# Interface edits in a minibinder against a Brassica protein

The starting design is a helical minibinder of 94 residues that sits against the No apical meristem-associated C-terminal domain-containing protein from Brassica, possibly represented here by a single domain. All complexes are modelled, and all binding outcomes are computed rather than measured.

Target sequence: DEARPVGVKASKAKGKSSVSKQASLEEKEKERKEFQNVWELREKDFALKDKLNKQKLLDKLMGKTEPLSELELALKEQLIRDMLCI

Starting design: MSELEELKEQVLENVPDAEKARDAIAIFERRFASPGGFSSEEIVRALEAAYERYGGRGSASAREARMAARFIAEQRFAPPREFARLIMIFMDMI

In silico complex, binder last:
Amino acid sequence: DEARPVGVKASKAKGKSSVSKQASLEEKEKERKEFQNVWELREKDFALKDKLNKQKLLDKLMGKTEPLSELELALKEQLIRDMLCI
Amino acid sequence: MSELEELKEQVLENVPDAEKARDAIAIFERRFASPGGFSSEEIVRALEAAYERYGGRGSASAREARMAARFIAEQRFAPPREFARLIMIFMDMI
């Protein structure tokens, strides 16, 4: 019942190989996590920029003193609905 | 107007640098000319070439750009709207 150690030599050889491979895998996983975190931030930044571009367009339409064309009115209404989530 | 042309207009609206926008549209068009024929490796090369051309204008390091190019290439069969979004994000970050 004592697990003596047919595997001690093999474990030692495997241990070295396993430790080296484990360190490489840990390094790759850290890189993947760093990328995922940064990519998520970039997705959020892009969505914010898109929202700000739509707000600027709406502001331009709201600021017109002339009557809006039928197309411009439809666009204004859609932008308002998008921004108010209705 | 076709879905392809609508998505090209979105690229032009969301990528203000005209040179970047042209490159984004070229990659997008090639992906749609033959979806199974624009390989993962070809997409990576196209995005890395864009980084070589524009690198240093945006916030991405060369390492981040390479990882992003590989991630985007893995999404080459995503719906056209999603793929276009990934390309636009790439052009914004570089």

The binder's helix 4 covers target Phe35 and Trp39, while helix 5 lies over Trp39 and Phe46. Binder Arg63, Glu64, Arg85 and Asp92 form salt bridges with target Glu31, Arg42, Glu43 and Lys49, respectively. Each candidate is made from, and compared with, the best design so far, called the parent.

## N14Y and D92P

With N14Y and D92P, predicted binding deteriorates sharply. In the parent, Asn14 of helix 1 rests on target Phe46, and Asp92 pairs with target Lys49. The candidate cannot be placed reliably; proline may disrupt helix 5, or tyrosine may crowd the interface.

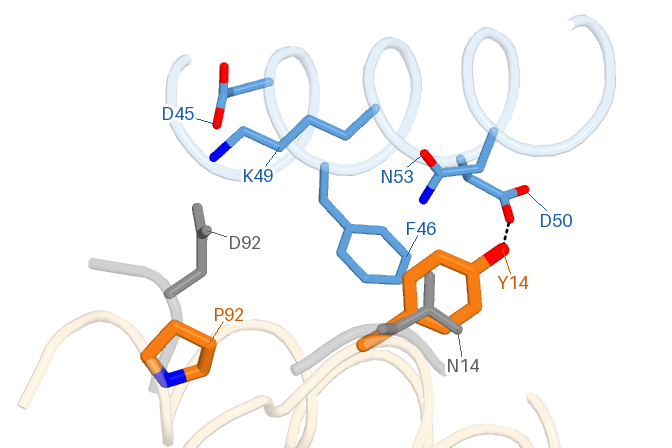
N14Y and D92P, with old side chains gray, new ones orange and target residues, including Phe46 and Lys49, blue. Here and below, any dashes link polar atoms that lie close in one sampled model; the discussion ignores those that don't recur across predictions.

## N14R and A68W

Adding N14R and A68W should make binding much weaker. Binder Ala68 fits against target Phe35 and Trp39, where tryptophan probably lacks room. Without a dependable pose, its effect cannot be separated from that of the arginine.

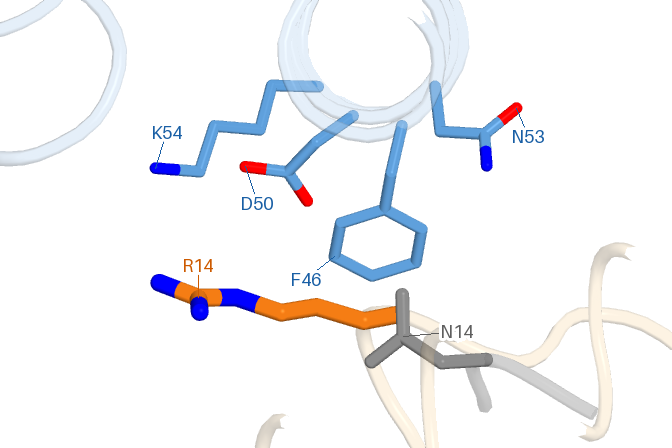
N14R beside target Phe46, Asp50, Asn53 and Lys54.

## N14W, E64W and A68M

The binder bearing N14W, E64W and A68M is predicted to stick far worse than the parent. All three enlarge interface residues, and E64W removes the charge that pairs with target Arg42. Crowding or the missing charge could explain why no clear pose emerges.

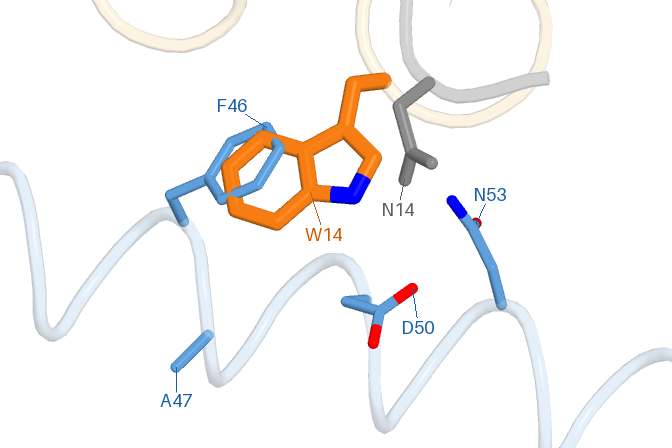
N14W laid onto the parent's pose, near target Phe46 and Asp50.

## D92N

The predicted outcome of D92N is an improvement. Binder Asp92 pairs with target Lys49 but also lies near the negative Asp45. Neutral asparagine gives up the bridge and only grazes target Phe46, while binder Glu64 gains contact with Phe35. Relief of repulsion may help in this background. The edit is carried forward.

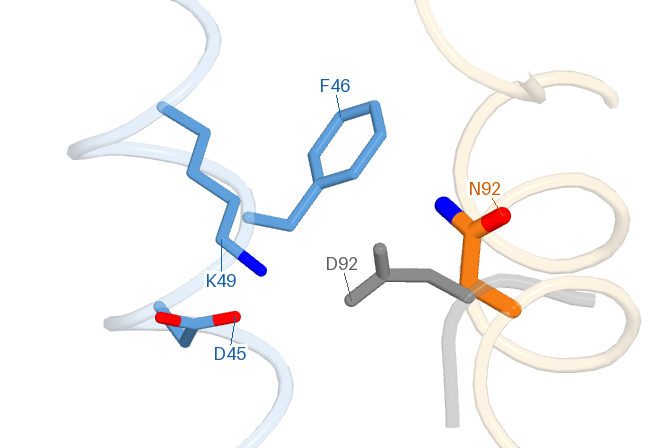
D92N beside target Asp45, Phe46 and Lys49.

## A60Q

For A60Q, computed binding deteriorates greatly. Ala60, in a binder loop, just brushes target Arg42. Glutamine leaves the placement uncertain, suggesting little room for a longer side chain.

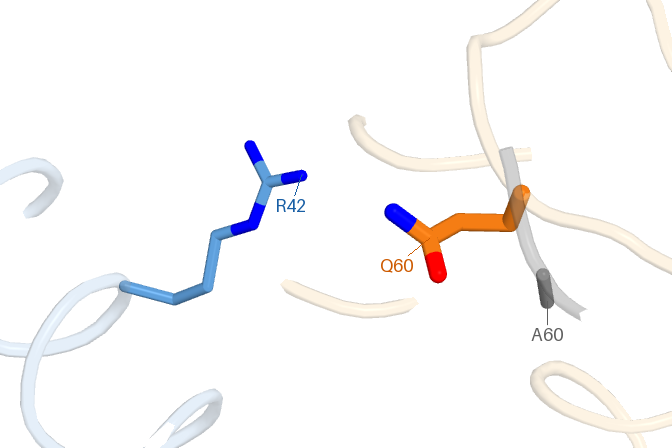
A60Q beside target Arg42.

## F71W and I89V

Introducing F71W and I89V is expected to weaken binding severely. Binder Phe71 lies against target Phe35 and Trp39, while Ile89 spans target Trp39, Glu43 and Phe46. Enlarging one and shortening the other may spoil a close fit, though no reliable complex shows this.

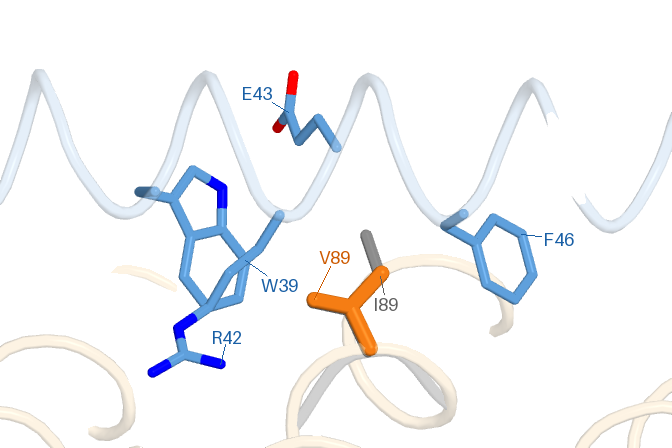
I89V on the parent's pose, with target Trp39, Arg42, Glu43 and Phe46.

## L86G

The L86G binder is predicted to hold the target about as well as the parent. Glycine surrenders most of the leucine's contact with target Trp39, and binder Arg85 loses its bridge to Glu43. Binder Ile89 gains contact with target Arg42, while binder Glu13 nears the like-charged Asp50. Leu86 appears dispensable, but the parent stays.

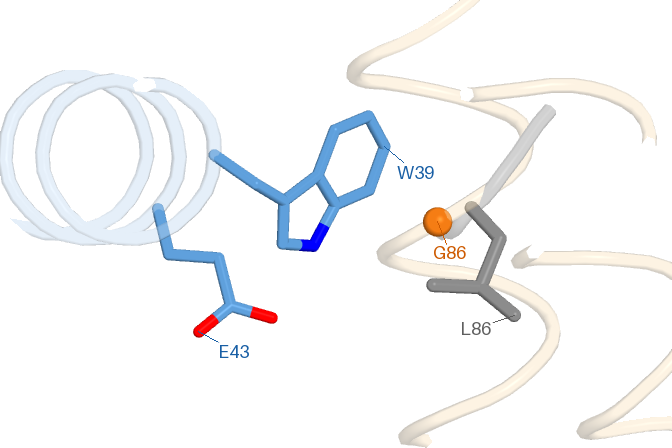
L86G beside target Trp39 and Glu43.

## A68E and F71I

The computed outcome of A68E and F71I is a large loss, with no trustworthy pose. Both positions face target Phe35 and Trp39. Burying a carboxylate there is probably costly, and isoleucine lacks phenylalanine's flat ring.

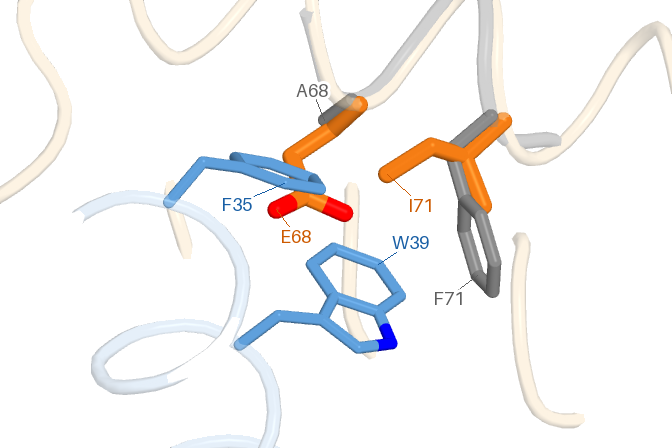
A68E and F71I on the parent's pose, against target Phe35 and Trp39.

## E9R and A60G

With E9R and A60G, predicted binding improves. Glu9 in binder helix 1 has no stable contact, whereas arginine reaches target Leu75, plausibly through its long aliphatic stem. Binder Gly60 skims target Arg42 as alanine does. Elsewhere in the binder, Ile89 gains contact with Arg42 and Met93 leaves Trp39. Both edits are kept, their separate contributions unknown.

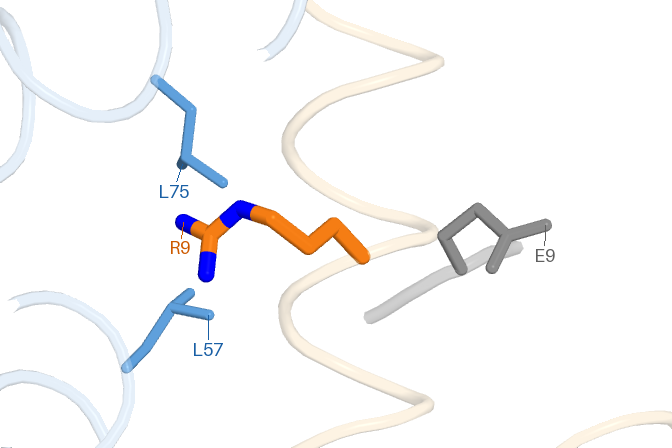
E9R near target Leu57 and Leu75.

## M67H

Adding M67H should make modelled binding much weaker. Met67 in binder helix 4 lies along target Glu31 and Phe35. A rigid, polar ring may fit poorly where a flexible chain sits, and the candidate finds no convincing pose.

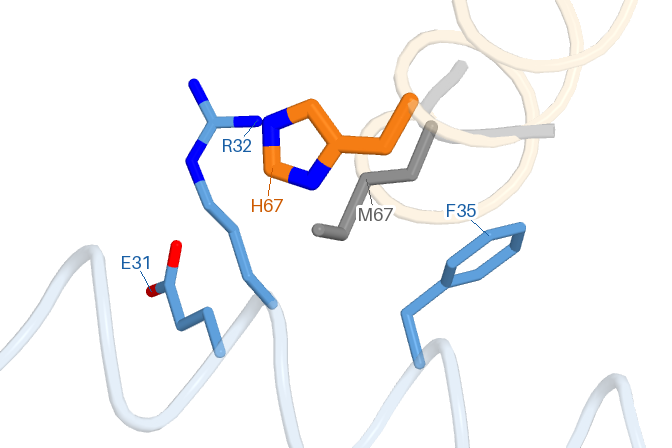
M67H on the parent's pose, near target Glu31, Arg32 and Phe35.

## E64A and A68G

The binder bearing E64A and A68G is expected to stick far worse, and its placement is unresolved. In the parent, Glu64 touches target Phe35 and pairs with Arg42. Alanine cannot make that bridge, while Gly68 offers less packing and may loosen helix 4.

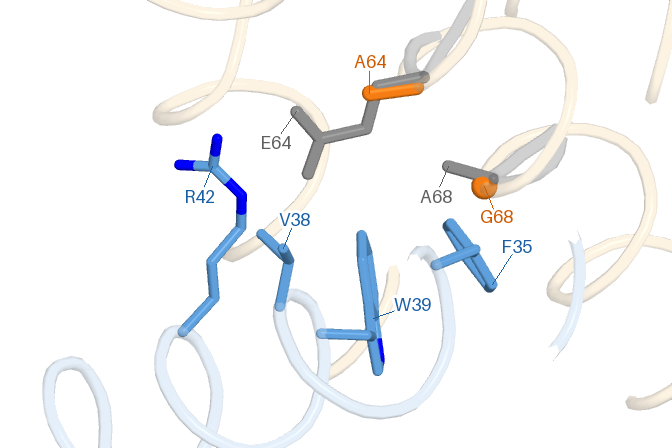
E64A and A68G on the parent's pose, with target Phe35, Trp39 and Arg42.

## E13I, N14S and M67A

The predicted outcome of E13I, N14S and M67A is an improvement. Binder Ile13 keeps the backbone hydrogen bond to target Asn53 and adds packing against Lys54, Leu57, Leu75, Gln78 and Leu79, a leucine-rich patch suited to a nonpolar side chain. Binder Ser14 retains contact with target Phe46 and a hydrogen bond to Asp50, but loses the one to Asn53. Binder Ala67 keeps target Phe35 and lets go of Glu31.

Nearby, binder Glu6 and Arg9 gain hydrogen bonds to target Gln78, and Arg9 reaches Ala74. Binder Arg63 loses its salt bridge, and Glu64 its contact with Phe35. Ile13 offers a plausible explanation for the gain, but is not tested alone. All three edits are carried forward.

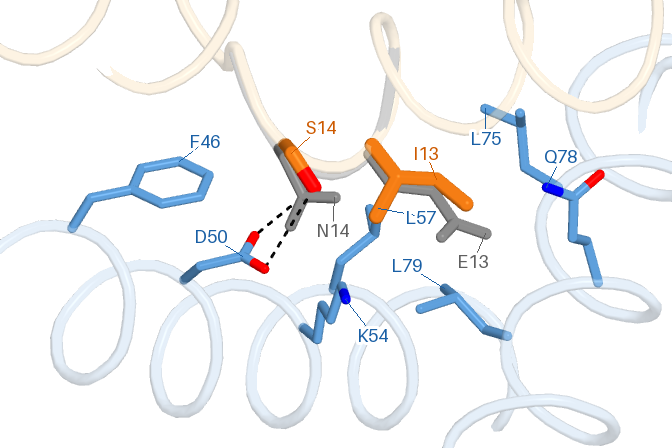
E13I and N14S, with the old binder laid onto the new pose, near target Phe46, Asp50, Leu57, Leu75 and Leu79.

## Q10Y and R85D

For Q10Y and R85D, predicted binding deteriorates steeply, with no dependable pose. Binder Arg85 pairs with target Glu43 and leans on Phe46, so aspartate probably turns attraction into repulsion. Binder Gln10 only brushes target Lys54, Gln78 and Asp82, and tyrosine's part is unclear.

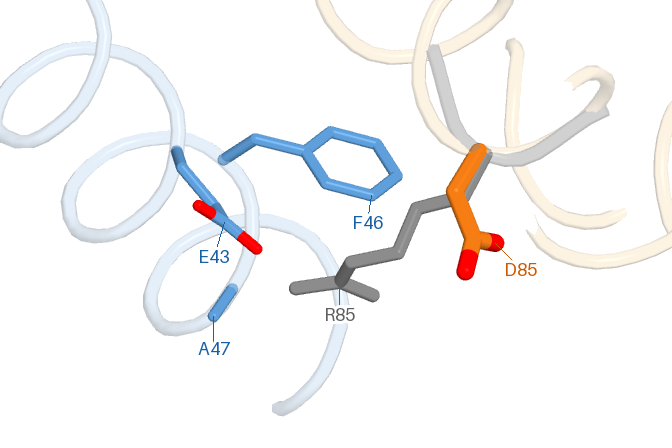
R85D on the parent's pose, beside target Glu43 and Phe46.

## F71S, R85K and M93I

Introducing F71S, R85K and M93I is expected to make binding far weaker. Serine removes the ring facing target Phe35 and Trp39, lysine keeps the charge near target Glu43 but shortens its reach, and isoleucine puts a branched chain beside target Arg42. The pose is too uncertain to apportion the loss.

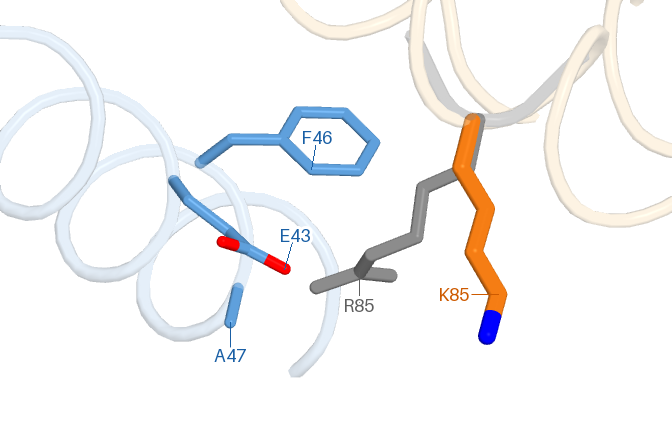
R85K on the parent's pose, beside target Glu43 and Phe46.

## G60A and N92D

The binder bearing G60A and N92D, both reversions, is predicted to stick about as well as the parent. Binder Asp92 keeps contact with target Phe46 and regains both the Lys49 bridge and its proximity to Asp45. Binder Ala60 still grazes target Arg42, to which Ser59 loses a backbone hydrogen bond. Asparagine's earlier advantage may therefore depend on context. The parent is retained.

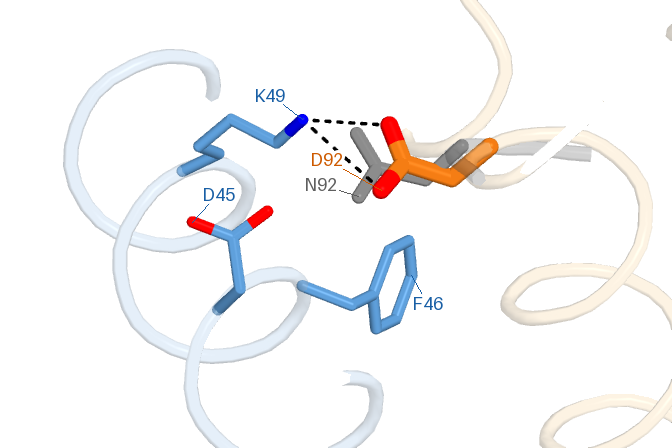
N92D beside target Asp45, Phe46 and Lys49.

## F71N and F90E

The computed outcome of F71N and F90E is a heavy loss, without a settled pose. Asparagine removes aromatic packing against target Phe35 and Trp39. Binder Phe90 scarcely reaches Trp39, so a charge there may instead disturb the binder's own core.

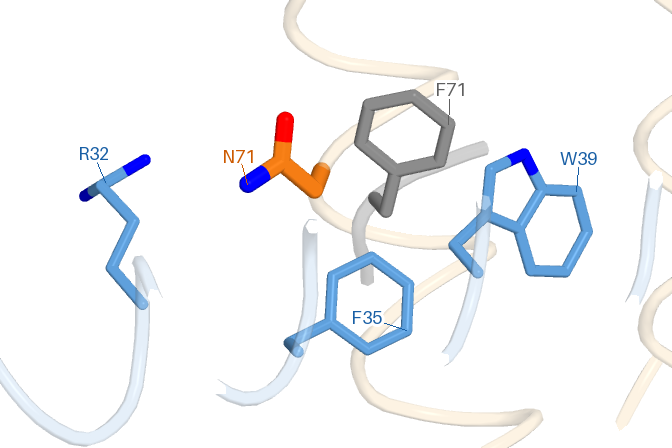
F71N on the parent's pose, near target Arg32, Phe35 and Trp39.

## E6R and F77D

With E6R and F77D, predicted binding improves. Binder Arg6 keeps the backbone hydrogen bond to target Gln78 but approaches the target's like-charged Arg81, and binder Arg9 loses its hydrogen bond to Gln78. Loop position 77 makes no lasting target contact before or after. The contacts do not explain the gain. Both edits are kept.

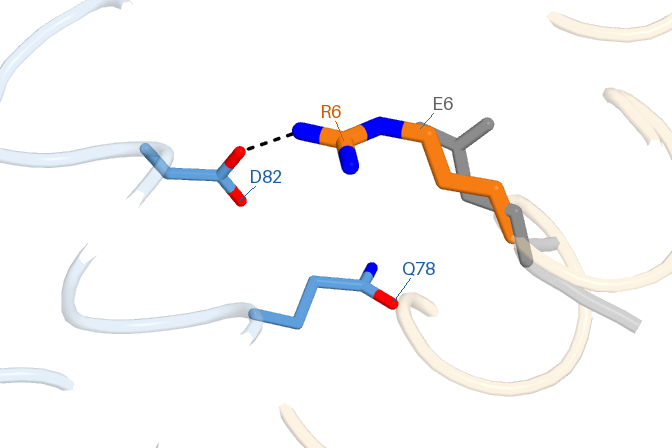
E6R near target Gln78 and Asp82.

## R6L and Q10L

Adding R6L and Q10L should make modelled binding much weaker. Binder Leu6 trades the backbone hydrogen bond for packing against target Ala74, Leu75 and Gln78, while Leu10 makes only glancing contacts. Binder Arg9 moves from target Ala74 and Leu75 to Leu71, which Met1 also reaches. Binder Ile13 loses target Lys54, and binder Arg81 pairs with target Asp82. Helix 1 may have shifted unfavorably despite the new contacts.

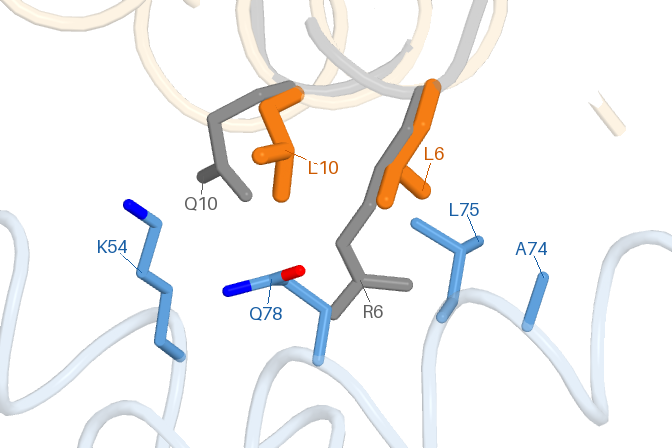
R6L and Q10L, with the old binder laid onto the new pose, near target Lys54, Ala74, Leu75 and Gln78.

## The resulting design

The best design is the E6R and F77D candidate, which also carries E9R, E13I, N14S, A60G, M67A and D92N. It has a confidently modelled interface and is predicted to bind far better than the start.

Final design: MSELERLKRQVLISVPDAEKARDAIAIFERRFASPGGFSSEEIVRALEAAYERYGGRGSGSAREARAAARFIAEQRDAPPREFARLIMIFMNMI

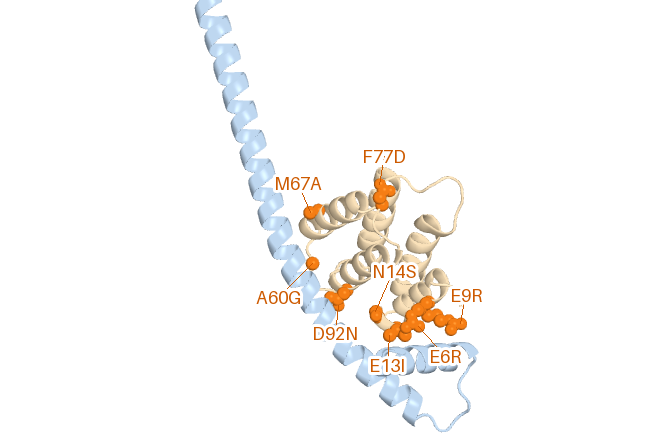
The final complex, with the target pale blue, the binder pale orange and side chains that differ from the start as orange spheres.

## What the target wants from a binder

The predictions favor a close nonpolar fit over target Phe35, Trp39 and Phe46, supplied by binder Ala68, Phe71, Ile72, Met88 and Ile89. Flanking it, they favor an acid at binder position 64 for target Arg42 and arginine at 85 for target Glu43. In helix 1, they favor hydrophobic Ile13 and long-chained Arg9 against the patch around target Leu75. Small side chains suit binder positions 14 and 60, methionine or alanine suits 67, and 86 and 92 allow some latitude.

The predictions disfavor glutamine at binder position 60 and histidine at 67. On the less direct evidence of combined edits, they also disfavor bulk at 14, replacing Ala68 or Phe71, an acid at 85, proline at 92, and paired leucines at 6 and 10.